# A nanobody interface on a Thermoplasmatales acetyltransferase

The target is an acetyltransferase from unclassified Thermoplasmatales, or possibly one domain of it: MAISIGKKCFIASSATLIGDVMIGDNVAIMDNAVLRGDQNRIIIGDNSNIQDNVTVHTDDDYPTTIGRHVSVGHNAIVHGSIVEDYVIVGMGAITLNGSRIGSGSVIAAGSVVTQNFSVPEKSLVAGIPGAVKRSNDSSLLEYAKLNALAYFNLREGYLQGKYEIIRGSEIEKH

The starting binder is a nanobody (VHH) of 113 residues: QVQLVESGGGLVQPGRSLRLSCAASGYAVSAYASAWYRQAPGKQRELVASIEPGNLTGYADSVKGRFTISRDNGKNTVYLQMNSLKPEDTAVYYCNVNYGEYWGQGTQVTVSS

Structure prediction before any mutation:
Amino acid sequence: MAISIGKKCFIASSATLIGDVMIGDNVAIMDNAVLRGDQNRIIIGDNSNIQDNVTVHTDDDYPTTIGRHVSVGHNAIVHGSIVEDYVIVGMGAITLNGSRIGSGSVIAAGSVVTQNFSVPEKSLVAGIPGAVKRSNDSSLLEYAKLNALAYFNLREGYLQGKYEIIRGSEIEKH
Amino acid sequence: QVQLVESGGGLVQPGRSLRLSCAASGYAVSAYASAWYRQAPGKQRELVASIEPGNLTGYADSVKGRFTISRDNGKNTVYLQMNSLKPEDTAVYYCNVNYGEYWGQGTQVTVSS
Repeated sequence: MAISIGKKCFIASSATLIGDVMIGDNVAIMDNAVLRGDQNRIIIGDNSNIQDNVTVHTDDDYPTTIGRHVSVGHNAIVHGSIVEDYVIVGMGAITLNGSRIGSGSVIAAGSVVTQNFSVPEKSLVAGIPGAVKRSNDSSLLEYAKLNALAYFNLREGYLQGKYEIIRGSEIEKH
Repeated sequence: QVQLVESGGGLVQPGRSLRLSCAASGYAVSAYASAWYRQAPGKQRELVASIEPGNLTGYADSVKGRFTISRDNGKNTVYLQMNSLKPEDTAVYYCNVNYGEYWGQGTQVTVSS
């Protein structure tokens, strides 16, 4: 299956995309992220960001869908999950097969959303195993909007060559 | 036990500055997202500024360019520097951590001539 990438995306040279991966417009995929669509499809919606060292994978019966304006924090794992629009997946968090993260929700850093768990919209999930700590909180949606906008702007800077990038292997060959 | 204690509020004239502090105990501010919210009389609580563990910051349009969120990991404290204060900034300011899992009690900021 071919990889499809929308317009105005920034994809770090160290990121790896494998198999059936569809990426919308204005997406940022940061260093060492792996999007592995070798068992089922991965979809990433417009204006979303996949931060450093994130793993996105699937399972035979579990495609991964990440919506629009989603921020997937450093070292997170999104595995066979449906992540709706305007969600923050906190750094180091894990979402497992069959889980569904309702729009405007936040998965707190380091939390684990267990298999088949359904998170209502505008909810805060924390812990291992993750539990809903608060729901129907519109301020979480505003938090997600601010975070997505910050990464949208960072993406713009990368596309314009704002940041110098040097690889360790290049330094060693002086 | 997680505690957040705000300080630094007060009555100031328009155009002046204030610095709010949110001293945290029971967790490390370096490991979790922190934010400042405010609530004016008769209005809903609104997000003012946020800071992620990697120091990525976000600001509401109404305060962008005037307010700066920061933290000092050594003192386990999050700050809000508020410059060029306007009467519209009058509110109770709250800090929180981990996307609102824990909240402080709030500190009053009043901007009036």

The site on the target combines helical residues (S139, L140, E142, Y143, L146, N147, L149, A150, Y151 and N153), strand residues (L124, A126 and R134) and loop residues (I88, M91, V106, A108 and D137). Numbering is sequential along each chain and follows no antibody scheme.

All structures and binding effects described here are evaluated by computation, without experimental measurement. Each trial modifies the current lead, the best design so far, and is compared with it. The starting nanobody, which cannot be placed reliably on the target, is the first lead.

## CDR3 and its neighbouring loops

Trial 1 makes N98H+Y99L+G100S in CDR3, and the prediction, in short, is worse binding. The substitutions introduce an imidazole, replace an aromatic ring with a branched aliphatic group and give a glycine position a side chain. Neither design has a dependable pose, and no single substitution can be blamed.

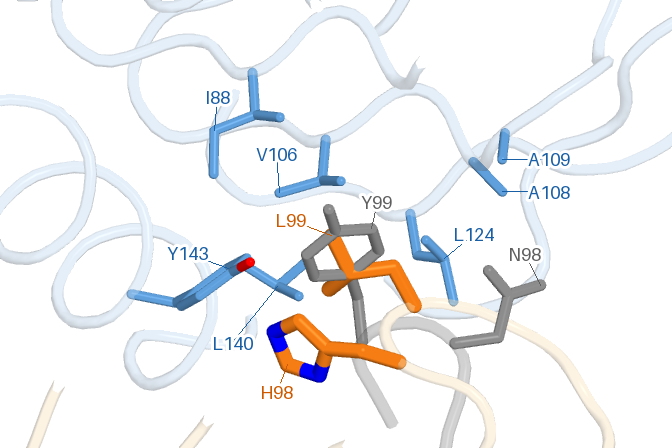
Binder Y99L and N98H near target V106, L140 and Y143, with old side chains in gray, new ones in orange and target residues in blue. Only one of the repeated predictions is pictured each time, with dashes for its possible hydrogen bonds; some don't hold up in repeat predictions, and the text doesn't count them.

Trial 2, E52F in CDR2, can be thought of as a downgrade to predicted binding. A carboxylate gives way to a hydrophobic ring, but the nanobody's placement remains uncertain, so no contact explains the result.

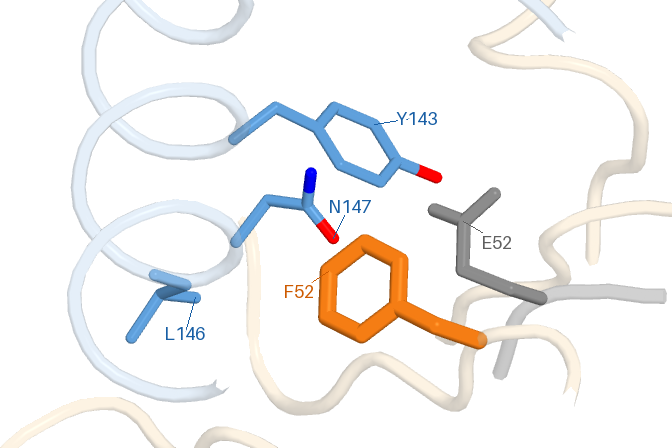
Binder E52F with target Y143, L146 and N147.

In trial 3, G100V appears to compromise computed binding. Valine branches close to the backbone and may restrict conformations that glycine allows in CDR3, although there is no reliable structure against which to check this.

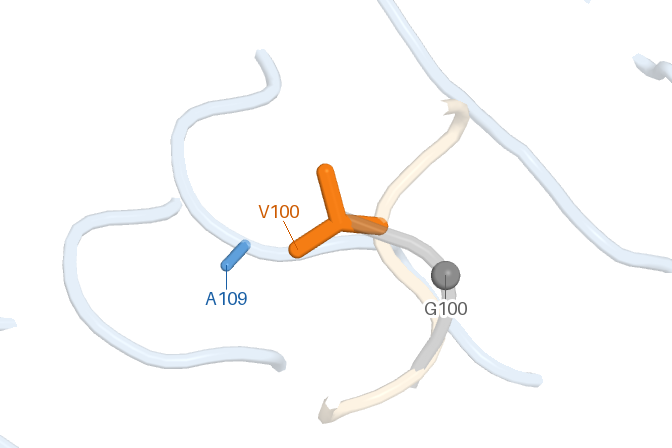
Binder G100V beside target A109, with the old binder laid onto the new pose.

For trial 4, Y99F, the forecast is again weaker binding. Only the tyrosine hydroxyl is removed, which suggests that it has some value at this CDR3 position. With both poses unresolved, no partner for it can be named.

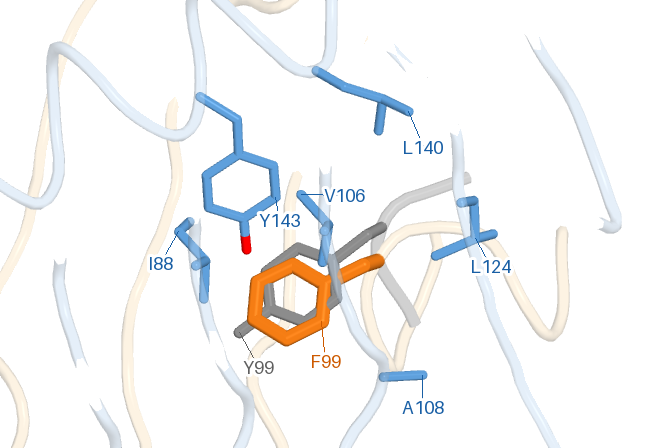
Binder Y99F among target I88, V106, A108, L124, L140 and Y143.

Trial 5, G100W, amounts to a step down in modelled binding. Tryptophan offers a broad surface for burial, yet adding it to CDR3 does not settle the nanobody into a defined orientation.

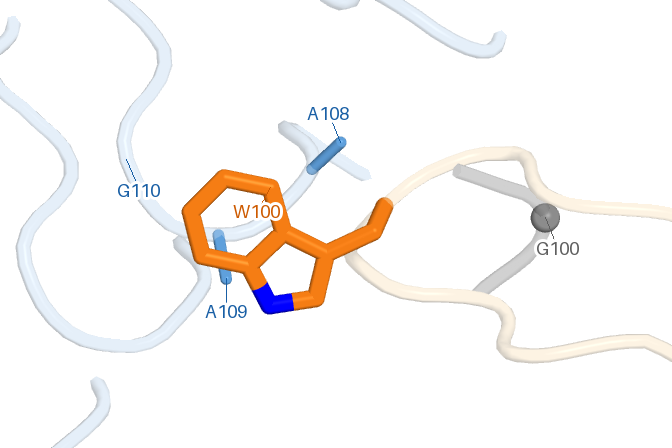
Binder G100W near target A108, A109 and G110, with the old binder superimposed on the new pose.

Trial 6 tests G100R, which the calculations suggest impairs binding, still without a trustworthy pose. Aliphatic, aromatic and charged replacements all fare worse than glycine here, so the common cause may be lost backbone freedom or a lack of room.

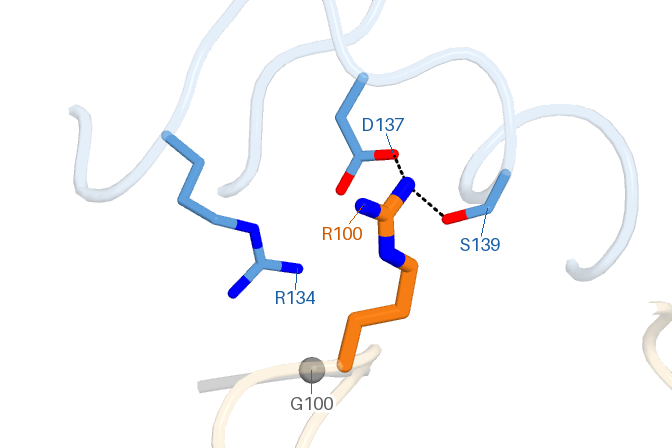
Binder G100R with target R134, D137 and S139.

Trial 7 combines S34L+S50N+Y99W, one substitution in each CDR, and the computed verdict is poorer binding. All three side chains grow, but the complex remains undefined and their effects cannot be separated.

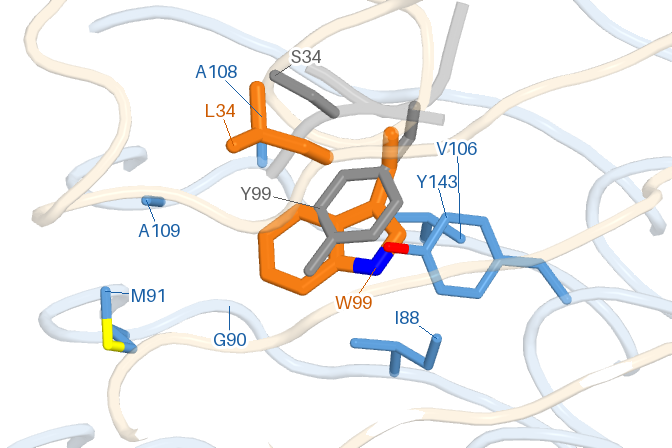
Binder Y99W and S34L near target I88, M91, V106 and Y143.

Trial 8, S50D+L56I+E101Y, is best read as a predicted loss of affinity. CDR2 gains an acid and exchanges leucine for its isomer, while CDR3 trades an acid for a ring. No dependable contacts account for the result, and the starting sequence remains the current lead.

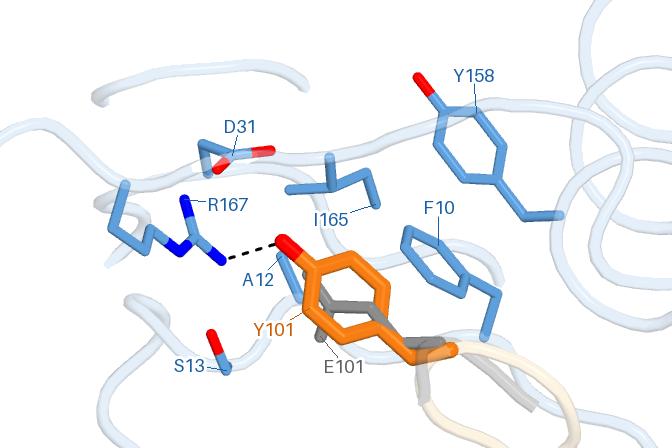
Binder E101Y near target F10, D31, Y158 and R167, with the old binder laid onto the new pose.

In trial 9, N98G appears to boost modelled binding greatly. The nanobody now takes a well-defined position, in which its G98 forms a backbone hydrogen bond with target R134. Since glycine has no side chain to contribute, a reasonable inference is that removing the asparagine relieves crowding, or lets CDR3 bend so that its main chain can meet the target strand. N98G is carried forward.

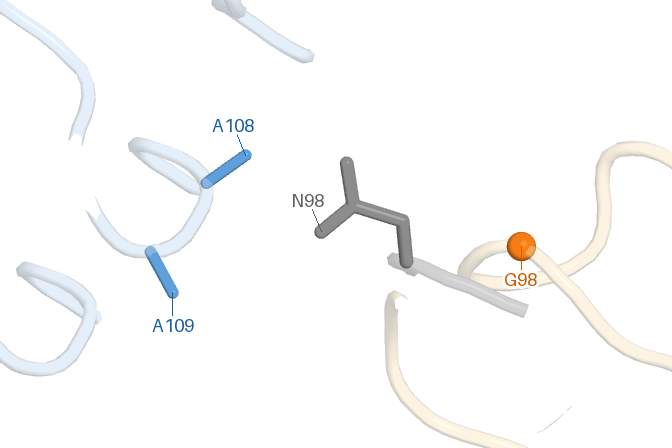
Binder N98G beside target A108 and A109.

## CDR2 and the target's helical face

Trial 10 applies E52F to the new lead, and the short answer is that binding is expected to weaken. Binder E52 hydrogen-bonds to target N147 and rests against it, whereas phenylalanine lies against target Y143, L146 and N147 without that bond. Elsewhere, binder Y99 gains a backbone hydrogen bond to target S139, and binder E101 gains packing and a salt bridge with target R134. However, binder L47, S50 and L56 lose their packing against target E142, Y143 and N147, respectively. The ring seems to shift the interface at a cost that its new contacts do not repay.

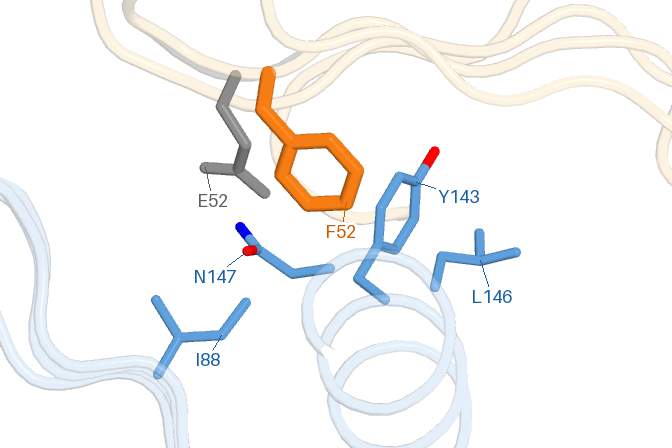
Binder E52F with target I88, Y143, L146 and N147.

Trial 11, P53I, represents a severe downgrade in predicted binding. Binder P53 only grazes target M91, yet the isoleucine variant has no reliable placement. So slight a contact hardly explains the loss; proline may instead hold the CDR2 turn in shape, or isoleucine may be too bulky.

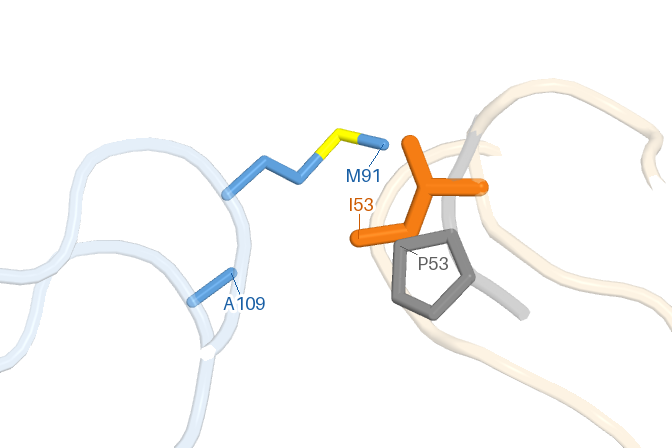
Binder P53I near target M91 and A109.

In trial 12, G58Y appears to damage computed binding badly. Binder G58 sits at the margin of contact with target L146, and with tyrosine the pose becomes uncertain. There may be no space for a ring so near the helix. The current lead still carries N98G alone.

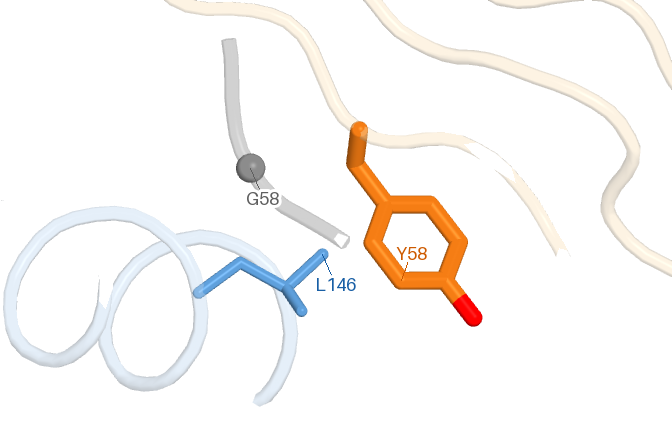
Binder G58Y beside target L146.

## CDR1 and the CDR2 turn

For trial 13, A35G in CDR1, the prediction is much stronger binding. Binder A35 packs against target Y143, while G35 makes a backbone hydrogen bond to the same residue. Binder Y32 and L47 also gain packing against target L124 and Y143, respectively, and binder E101 forms a salt bridge with target R134. Removing one methyl group plausibly lets the target tyrosine reach the nanobody's main chain and the surrounding surfaces fit more closely. A35G joins N98G in the current lead.

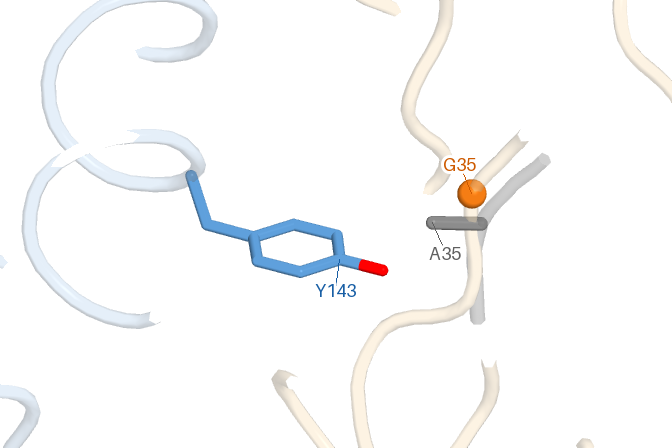
Binder A35G with target Y143.

Trial 14, A33G+G54E+N55G, can be regarded as an upgrade to modelled binding. Binder position 54 goes from brushing target M91 to packing against it, perhaps through the methylene groups of glutamate. Binder position 33 goes from packing against target Y143 to a marginal contact, and position 55 has no persistent partner before or after. In the framework, binder Y37 gains a hydrogen bond to target S139, while in CDR2 E52 loses its packing against target N147. The benefit cannot be assigned to any one substitution, and all three are carried forward.

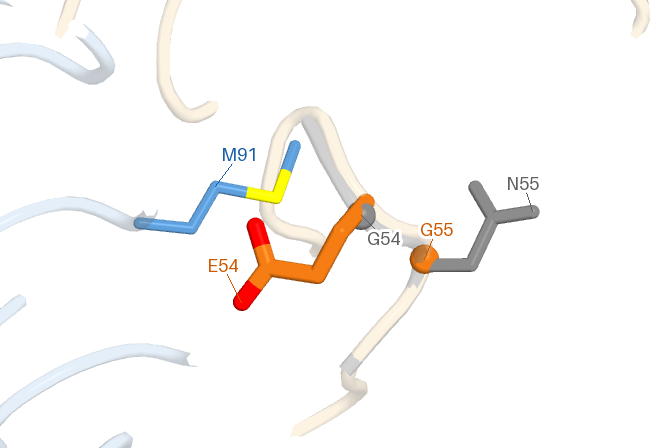
Binder G54E and N55G with target M91.

## The loops around target Y143 and L146

In trial 15, Y99K appears to compromise predicted binding severely. Binder Y99 lies against target V106, L140 and Y143 and makes a backbone hydrogen bond to target R134; with lysine, the complex is no longer well defined. Lysine retains the backbone groups needed for that bond, so the likelier problem is the exchange of a flat ring for a flexible, charged chain in hydrophobic surroundings.

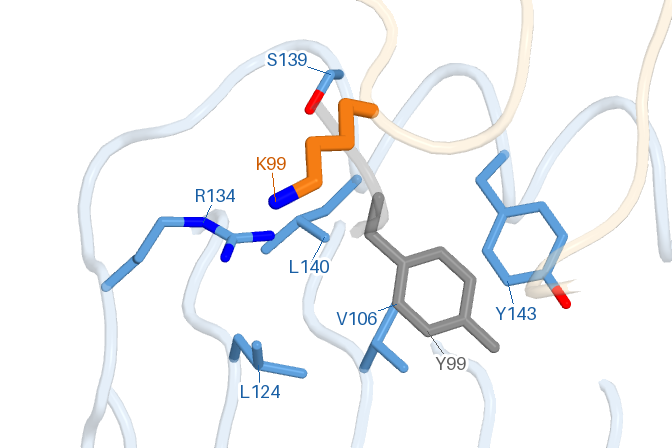
Binder Y99K among target V106, R134, L140 and Y143.

Trial 16 makes G58S+Y59R+Y99L, and the computed outcome, in brief, is far weaker binding. In the current lead, binder G58 lightly contacts target L146 and A150, and binder Y59 skims target L146 and L149. The variant cannot be positioned with confidence. Loss of the well-packed Y99 ring would agree with the preceding trial, but the two CDR2 substitutions may also contribute.

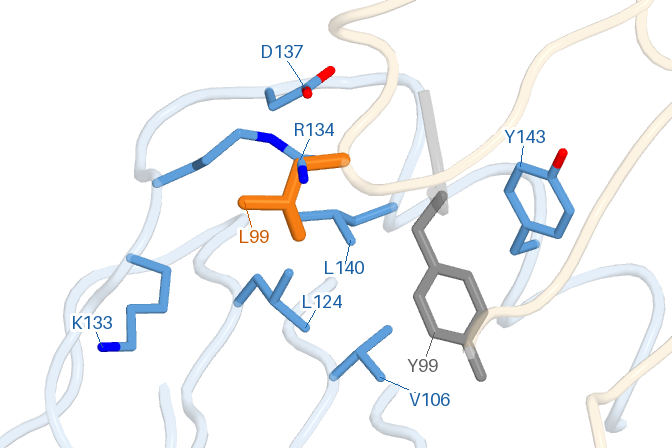
Binder Y99L near target V106, R134, L140 and Y143, with the variant laid onto the earlier design's pose.

Trial 17, Y32T+G33R+Y59W, counts as a major setback for expected binding, and again leaves the pose unresolved. It removes the binder Y32 ring that rests on target A108, puts a long cation where binder G33 just reaches target Y143, and enlarges binder Y59 near target L146 and L149. Crowding by the arginine and lost aromatic packing are both plausible causes, though neither is isolated.

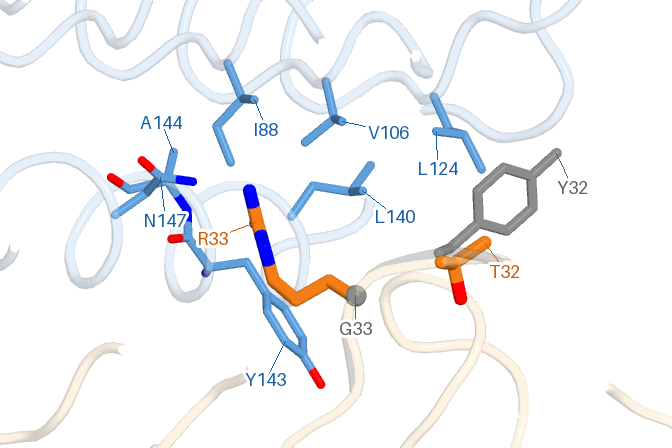
Binder G33R and Y32T near target I88, V106, Y143 and N147, with the variant superimposed on the earlier design's pose.

In trial 18, S34A appears to be neutral for computed binding. Serine and alanine both make only glancing contact with target Y143, suggesting that the serine hydroxyl contributes little to the interface. The substitution is not retained.

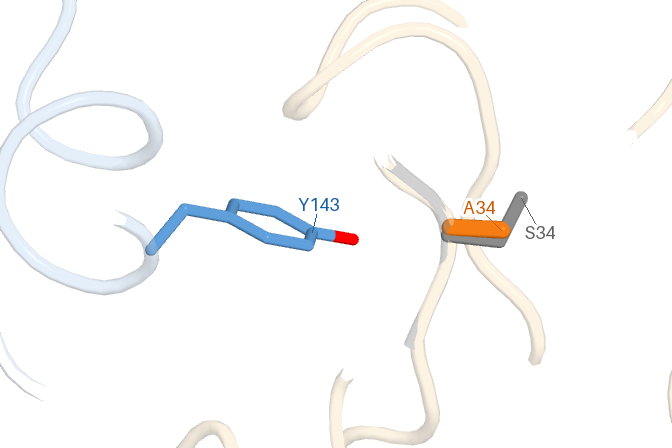
Binder S34A beside target Y143.

## The assembled interface

The best design overall is the lead from trial 14, carrying A33G+A35G+G54E+N55G+N98G: QVQLVESGGGLVQPGRSLRLSCAASGYAVSAYGSGWYRQAPGKQRELVASIEPEGLTGYADSVKGRFTISRDNGKNTVYLQMNSLKPEDTAVYYCNVGYGEYWGQGTQVTVSS

It is predicted to bind far better than the starting nanobody, and its interface is modelled with confidence.

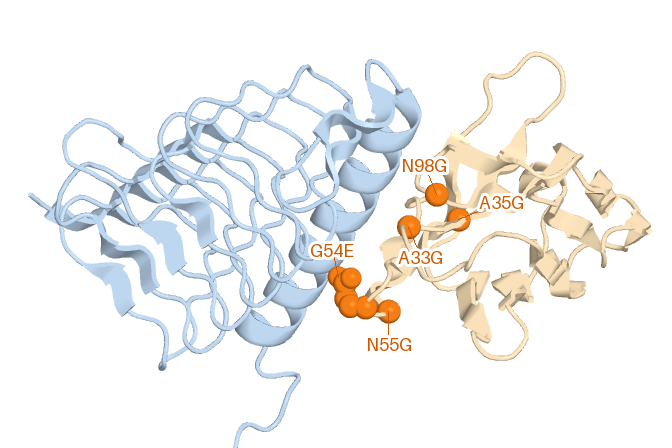
The whole final complex, with the target in pale blue, the binder in pale orange and the side chains that differ from the start as orange spheres.

The predictions favor a binder that surrounds target Y143 while leaving it room. Binder G35 hydrogen-bonds to this tyrosine through the backbone, binder N96 supplies another hydrogen bond, and binder Y37, L47, S50 and Y99 pack around it. Target R134 is a second anchor, engaged by backbone hydrogen bonds from binder G98 and Y99 and a salt bridge from the acidic E101. Glycines at binder positions 35 and 98 have the clearest support, since each brings a large predicted gain alone. At binder position 99, which also meets target V106 and L140, tyrosine is favored over lysine and, in the starting background, over phenylalanine.

Around these anchors, the modelled interface pairs largely nonpolar packing with a few polar links. In the binder framework, Y37 hydrogen-bonds to target S139 and L47 makes a backbone hydrogen bond to target E142. Binder Y32 covers target A108, binder L56 lies along target N147, A150 and Y151, and binder E54 meets target M91, although no single substitution tests these roles.

The predictions also favor keeping the binder's polar E52, its P53 and its glycines at 58 and 100, the last tested only in the starting background. Position 34 accepts serine or alanine. They argue against a positive charge at position 99 and against adding aromatic bulk at 52, 58 or 100. On this surface, the largest modelled gains come from removing side chains at positions where the binder's backbone can then bond to the target.